The starting design was a nanobody (VHH) of 114 residues, set against an EfeO-type cupredoxin-like domain-containing protein from Euryarchaeota. It sat across a patch of target loops and strands, making much of its contact through CDR2. All structures and binding effects described here were computed by a predictive model, and none was measured.

Target sequence: MTPDTAAAQAARSVTINIVAVDMAFDTDTITVPAGAEVTINLDNQDDSVPHNVSFYTDSSAARAIFIGDLITGPDKVTQTFTAPAEPGTYFFQCDVHPFMSGAFIVE

Starting nanobody: QVQLVESGGGLVQAGGSLRLSCAASGSIISLGVHGWYRQAPGKQRELVAAILRNGKKYYADSVKGRFTLSRDNAKNTVYLQMNSLKPEDTAVYYCNVYPGGDYWGQGTQVTVSS

Modelled complex:
């Protein structure tokens, strides 16, 4: 399958739109394909409140997948990263408001 | 489990300075996000300053230029240098390390008199 290796290496691209408002994300779940190039569009609608979205291997947040920029609302940021190659349930949070979190599902 | 101990608070006159310290147990200080928060009576707890795991720093507009956050991984300690203090800086100050949990110390009182 050597000619087919290049086709199998084609990265999927996915765009995720997430809103931060009233000290909460508008979702508790983000789902992407394994190995995808993920574009995160964060819309921080909380006036004068900083938020980001960072991704970790689990809820201990000991191992980072991607650390998002902190932006003070109202503002928007677009960032990209590569999702894990292994399917599973991972973790996302606002780093400075840890009750703002959810499951990062890679399938 | 992480334990955090804040220290360095006190009573100071307006225009004065204080240096807060946040000592963390274990090696979590080098791995986590470190933030300083404050809560004045009758108000919600607000973020004052933070350093992210990638080294980027954030300061609230109300303290920018007056407060400096630093981290000493060898001492497992985060510092908040507070200069040009104002009465509106009066609050209990908390440090927090966010590996996805709700871990707060007991806080340290800062009182700024006019």
């Amino acid at each position: 399958m050597t000619p087919d290796t290049a086709a199998a290496q084609a990265a999927r691209s996915v765009t995720i739109n997430i809103v931060a408002v009233d000290m909460a994300f508008d979702t508790d779940t983000i789902t992407v394909p394994a190995g995808a190039e993920v574009t995160i569009n964060l819309d921080n609608q909380d006036d004068s409140v900083p938020h980001n979205v960072s991704f970790y291997t689990d809820s201990s947040a000991a191992r980072a997948i991607f650390i998002g920029d902190l932006i003070t609302g109202p503002d928007k940021v677009t960032q990209t990263f590569t999702a894990p190659a292994e399917p599973g349930t991972y973790f996302f949070q606002c780093d400075v408001h840890p009750f703002m979190s959810g499951a990062f599902i890679v399938e | 489990q992480v334990q955090l101990v804040e220290s360095g608070g006190g009573l100071v006159q307006a225009g004065g300075s204080l240096r807060l310290s946040c000592a963390a147990s274990g090696s979590i200080i080098s791995l986590g996000v470190h933030g300083w928060y404050r809560q004045a009576p009758g108000k919600q707890r607000e973020l004052v300053a933070a350093i992210l795991r990638n080294g980027k720093k954030y300061y609230a507009d109300s303290v920018k230029g007056r407060f400096t956050l630093s981290r000493d991984n060898a001492k497992n300690t985060v510092y908040l240098q507070m200069n040009s203090l104002k009465p509106e800086d009066t609050a209990v100050y908390y440090c927090n390390v966010y590996p996805g949990g709700d871990y707060w110390g007991q806080g340290t009182q800062v009182t700024v008199s006019s």

Residues are numbered sequentially along each chain, without an antibody numbering scheme. In CDR2, Leu52 packed on target Leu70, and Tyr58 on target Pro50 and Leu70. Arg53 and Asn54 lay against target Ile67, Arg53 also hydrogen-bonded to the backbone of target Ala61 and Ala62, and Lys56 formed a salt bridge with target Asp69. Val33 in CDR1 rested on target Asp95. From the framework, Leu47 packed on target Val96 and Tyr37 hydrogen-bonded to its backbone. In CDR3, Tyr98 met target Pro98, Pro99 met target Ala61, and Asp102 met target Phe99.

The first variant, Tyr58Lys, was a far poorer predicted binder than the starting design. The tyrosine ring had covered target Pro50 and Leu70, and with lysine the model could not place the nanobody reliably. A flexible, charged side chain is probably a poor substitute for a flat ring on this nonpolar surface.

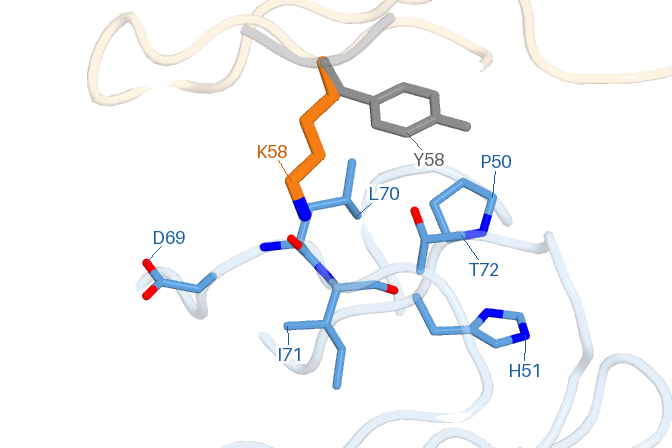
Tyr58Lys overlaid on the earlier pose near target Pro50, Leu70 and Thr72, with the old side chain in gray, the new one in orange and target residues in blue. Dashes in these pictures mark polar contacts in a single prediction; some don't hold up in repeat predictions, and the text doesn't count them.

Ala50Val, Asn54Tyr and Pro99Arg together scored below the starting design. In CDR2, Ala50 had only grazed target Val96 and Asn54 had packed on target Ile67, while Pro99 in CDR3 had rested on target Ala61. All three replacements were larger, so crowding is plausible, but no dependable pose emerged to show which was responsible.

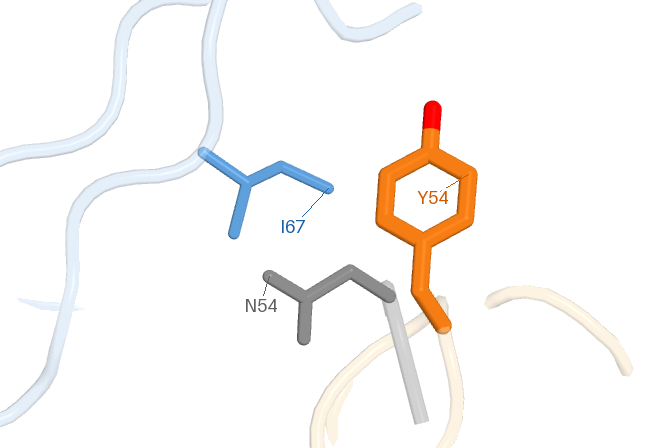
Asn54Tyr overlaid on the earlier pose, beside target Ile67.

For Leu31Phe, Val33Ile and Leu52Phe, the predicted effect was strongly negative. Leu31 in CDR1 had no lasting target contact, whereas Val33 had packed on target Asp95 and Leu52 on target Leu70. The mutations kept these positions hydrophobic but added bulk, which the interface may have had no room for. The variant's placement was uncertain, and the starting design remained the running best.

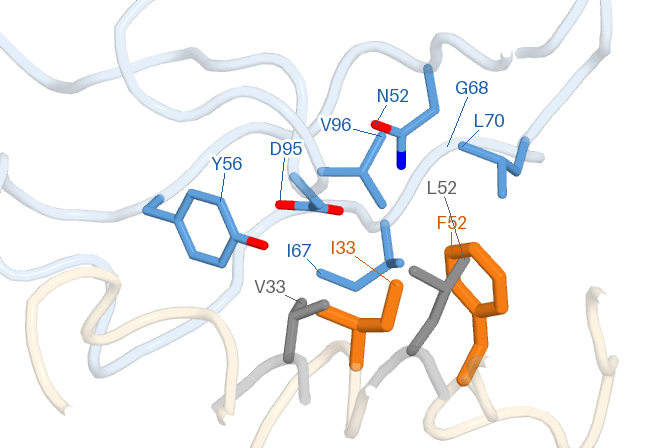
Leu52Phe and Val33Ile, with target Ile67, Leu70, Asp95 and Val96.

With Pro99Ser and Asp102Glu in CDR3, the nanobody scored far above the starting design. Neither new residue touched the target steadily, so the old contacts with target Ala61 and Phe99 were gone. The gains came in CDR2, where Arg53 formed a hydrogen bond to target Tyr56 and a salt bridge with target Asp95, and Tyr58 hydrogen-bonded to target Thr72. Arg53 gave up target Ile67 and the Ala62 backbone, and Tyr37 lost its bond to the target Val96 backbone. The benefit therefore seems indirect and cannot be assigned to either mutation alone. Both were carried forward in the new running best.

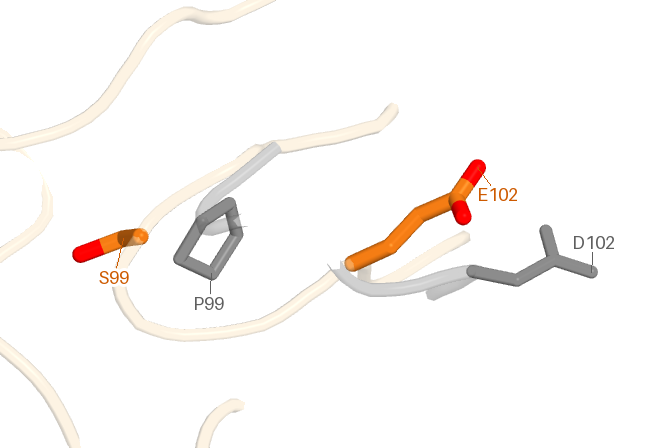
Pro99Ser and Asp102Glu, with the old binder overlaid on the new pose and no target residue near enough to be drawn.

Arg53Tyr made a much poorer predicted binder than the running best. The arginine had packed against and hydrogen-bonded to target Tyr56 while pairing with target Asp95. Tyrosine can pack and form hydrogen bonds too, but it has no positive charge to offer the aspartate, which may be why no convincing pose was found.

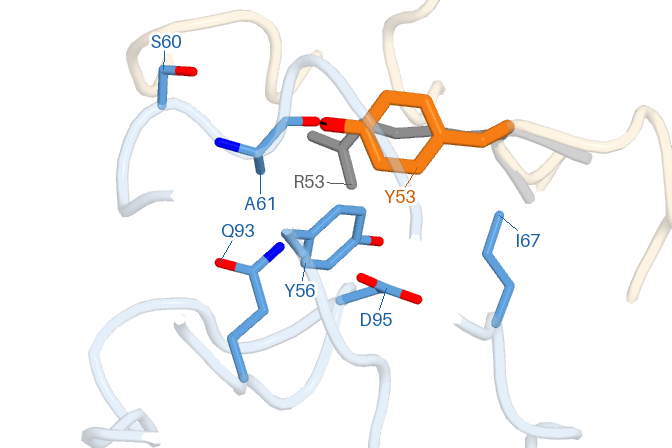
Arg53Tyr, with target Tyr56, Ala61 and Asp95.

The variant combining Val33Ser and Tyr98Ala scored far below the running best. Ser33 hardly reached target Asp95, on which the valine had packed. Tyr98 had packed on target Val96 and Pro98 and hydrogen-bonded to the Val96 backbone, but alanine kept only the Pro98 contact. Arg53 also lost its polar links to target Tyr56 and Asp95, although some starting backbone hydrogen bonds returned. Shrinking both side chains probably left the target loop around Val96 underpacked.

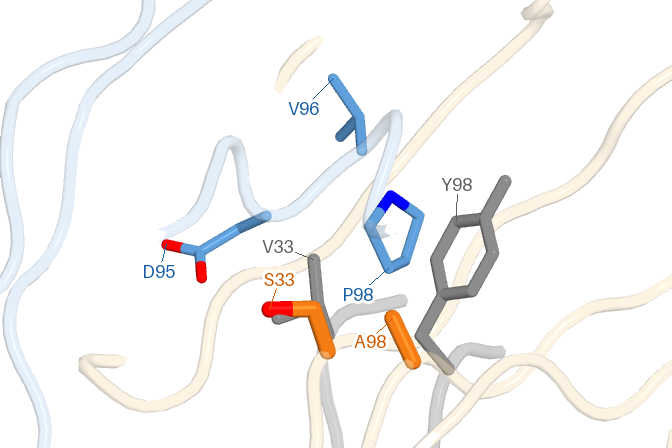
Tyr98Ala and Val33Ser, with target Asp95, Val96 and Pro98.

On its own, Tyr98Trp had a large negative predicted effect. The tryptophan still packed on target Pro98, but it left target Val96 to pack against and hydrogen-bond to target Gln93. Contacts appeared elsewhere too, including a backbone hydrogen bond between binder Gly100 and target Ser60. These gains do not explain the outcome, though the loss of packing on Val96 may have contributed.

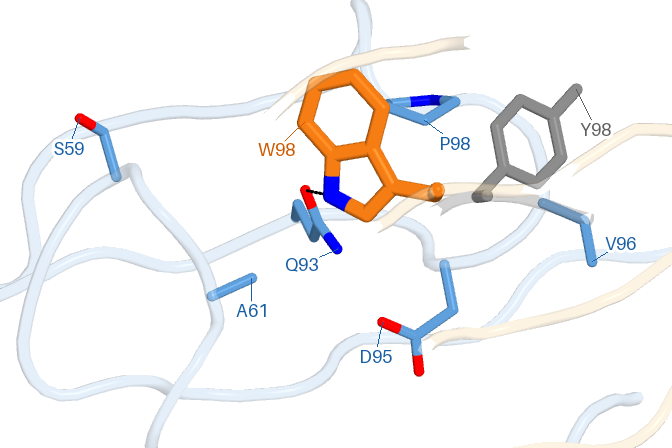
Tyr98Trp, with target Gln93, Val96 and Pro98.

Leu52Phe paired with Tyr58Phe gave a poorer predicted binder than the running best, and the pose shifted. Leu52 had packed on target Ile67 and Leu70, whereas Phe52 lay on target Asp95 and Val96. Phe58 kept target Leu70 but lost Pro50 and, lacking a hydroxyl, the hydrogen bond to Thr72. Binder Arg53 also came away from target Tyr56. Either the added bulk at 52 or the missing hydroxyl at 58 could have unsettled CDR2.

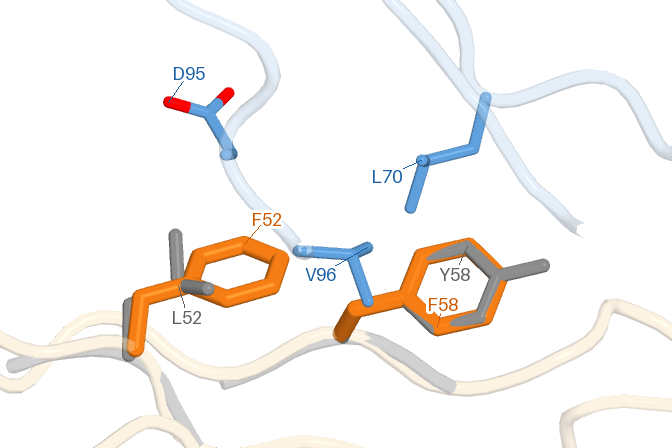
Leu52Phe and Tyr58Phe near target Leu70, Asp95 and Val96, with the old binder overlaid on the new pose.

Tyr58Ile scored far below the running best. The tyrosine's packing on target Pro50 and Leu70 and its hydrogen bond to target Thr72 gave way to an uncertain placement. Since isoleucine is nonpolar, hydrophobicity alone appears insufficient here. As with lysine, the broad aromatic face was missing.

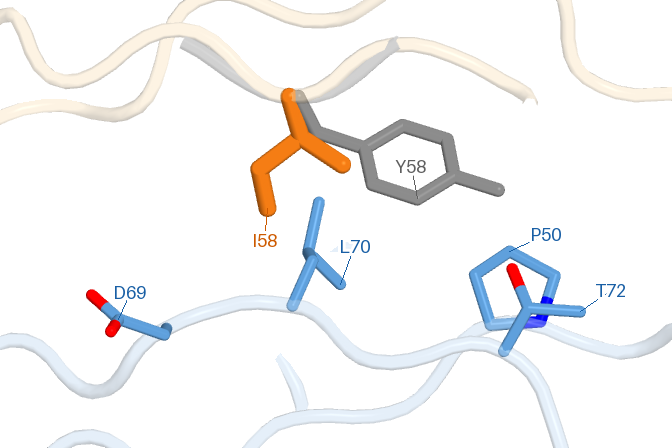
Tyr58Ile overlaid on the earlier pose, near target Pro50, Leu70 and Thr72.

The predicted effect of Tyr98Ile was positive. Isoleucine could not make the tyrosine's hydrogen bond to the target Val96 backbone, but it kept the packing on both Val96 and Pro98. A compact, branched side chain may fit these nonpolar loop residues more comfortably than a ring, while still reaching Val96, as alanine and tryptophan had not. This variant became the running best.

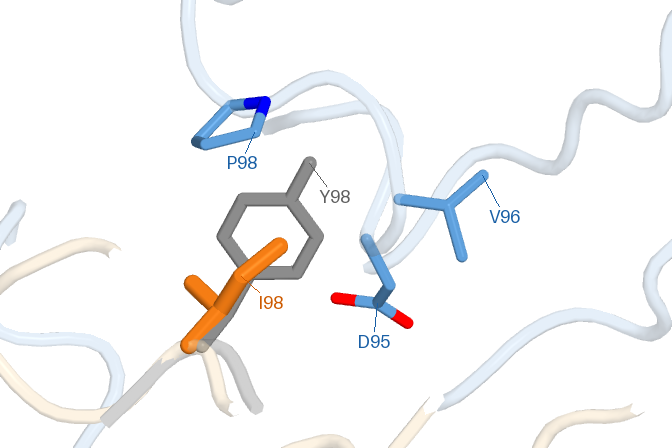
Tyr98Ile, with target Asp95, Val96 and Pro98.

Leu52Ser, Tyr58Glu and Glu102Trp produced a far poorer predicted binder than the new running best, with no reliable pose. Leu52 and Tyr58 had together covered target Pro50, Ile67 and Leu70, while Glu102 had only brushed target Pro98. A small polar group and a negative charge likely suited that hydrophobic patch badly, especially with target Asp69 nearby. The tryptophan's share could not be separated out.

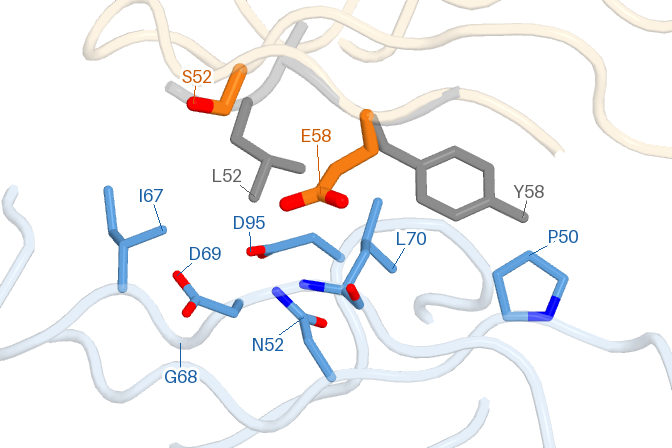
Tyr58Glu and Leu52Ser overlaid on the earlier pose, with target Pro50, Ile67, Asp69 and Leu70.

Combining Leu52Phe with Tyr58Leu also had a strongly negative predicted effect. This swap moved the ring from the position over target Pro50 and Leu70 to the one against target Ile67 and Leu70, and removed the hydroxyl that had reached target Thr72. The model settled on no clear pose, suggesting that shape at each position mattered more than overall hydrophobicity.

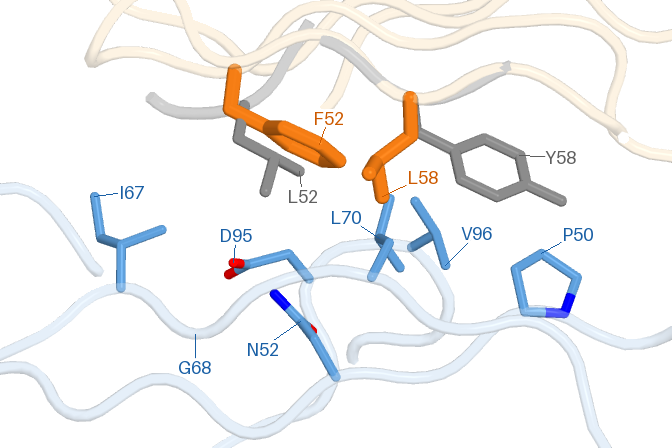
Leu52Phe and Tyr58Leu overlaid on the earlier pose, with target Pro50, Ile67 and Leu70.

The Leu52Met and Arg53Leu variant scored below the running best. Methionine preserved the packing on target Ile67 and Leu70 and extended it to Asp95. Leu53, however, touched only target Ala62, losing the arginine's contacts with target Tyr56 and its salt bridge with Asp95. The contacts point to position 53 as the likelier cause, although the mutations were not separated.

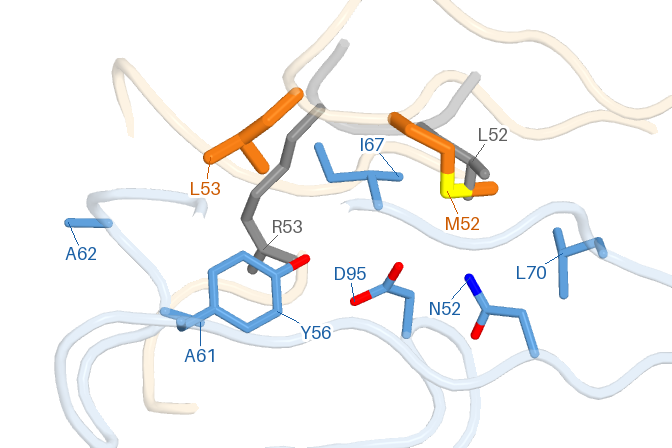
Leu52Met and Arg53Leu, with target Tyr56, Ala62, Ile67, Leu70 and Asp95.

Leu52Ile with Ile98Leu was a much poorer predicted binder than the running best. Leu52 had packed on target Ile67 and Leu70, and Ile98 on target Val96 and Pro98, but the variant could not be positioned with confidence. Each mutation merely moved a branch point in the side chain, so at least one of these sites may be very sensitive to shape.

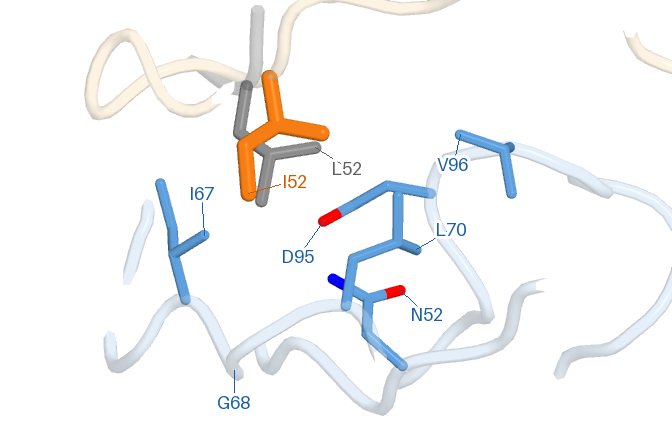
Leu52Ile, with target Ile67, Leu70, Asp95 and Val96.

For Arg53Phe and Ile98Arg, the predicted effect was large and negative. Phe53 packed on target Tyr56, Ala62, Ala64 and Ile67 but could form neither the hydrogen bond nor the salt bridge of arginine. Arg98 stayed on target Pro98 and hydrogen-bonded to target Gln93 and the backbone of Cys94, Asp95 and Pro98, while giving up the packing on Val96. The pose shifted, and binder Tyr58 lost its bond to target Thr72. The new contacts apparently did not make up for those they displaced.

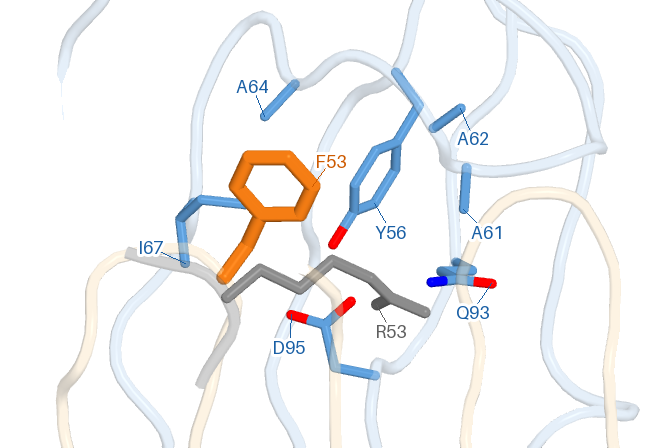
Arg53Phe, with target Tyr56, Ala62, Ala64, Ile67 and Asp95.

His34Asn, Tyr58Trp and Ser99Pro together scored above the running best. Position 34 in CDR1 had no steady target contact before or after, and the restored Pro99 only skimmed target Ser60. Trp58 kept the packing on target Pro50 and Leu70 and the hydrogen bond to Thr72, consistent with this site favoring a ring that can also donate a hydrogen bond. Elsewhere, Tyr37 regained the target Val96 backbone, Leu52 reached target Asp95, and Glu102 packed on target Pro98. All three mutations were carried forward, and none can be credited individually.

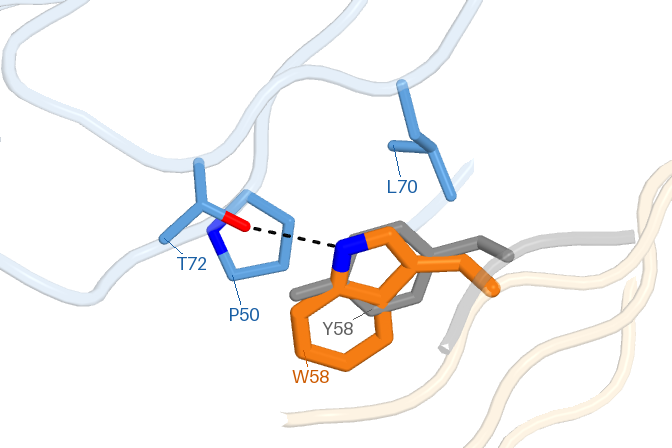
Tyr58Trp, with target Pro50, Leu70 and Thr72.

That variant was the best overall, a far better predicted binder than the starting design, with a confidently modelled interface. It differed from the start by His34Asn, Tyr58Trp, Tyr98Ile and Asp102Glu.

Final nanobody: QVQLVESGGGLVQAGGSLRLSCAASGSIISLGVNGWYRQAPGKQRELVAAILRNGKKWYADSVKGRFTLSRDNAKNTVYLQMNSLKPEDTAVYYCNVIPGGEYWGQGTQVTVSS

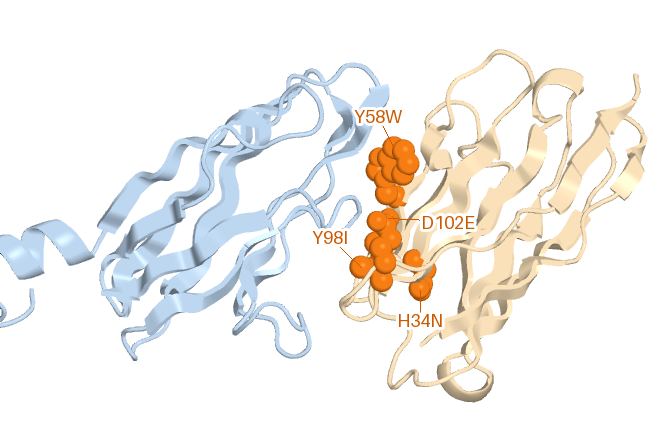
The whole final complex, with the target in pale blue, the binder in pale orange and side chains that differ from the start as orange spheres.

Against this target, the predictions favor an interface carried by binder positions 52, 53 and 58 in CDR2, together with 98 in CDR3. Position 58 did best with tryptophan or tyrosine, covering target Pro50 and Leu70 and hydrogen-bonding to Thr72. Position 53 favored arginine, which engaged both target Tyr56 and Asp95. Leucine at 52 suited target Ile67 and Leu70, although its replacements were only tried alongside other mutations. Position 98 favored isoleucine against the target's Val96 and Pro98 loop, with Pro98 its contact in the final model. Binder Val33, Tyr37, Leu47, Asn54 and Glu102 supported this core, as did the salt bridge from binder Lys56 to target Asp69.

The predictions argue against charged or aliphatic side chains at 58, uncharged ones at 53, and tryptophan at 98. Less directly, they disfavor phenylalanine or serine at 52 and alanine or arginine at 98. Extra hydrogen bonds did not by themselves make a better predicted binder, and the favored designs kept the hydrophobic packing and the Arg53 salt bridge together.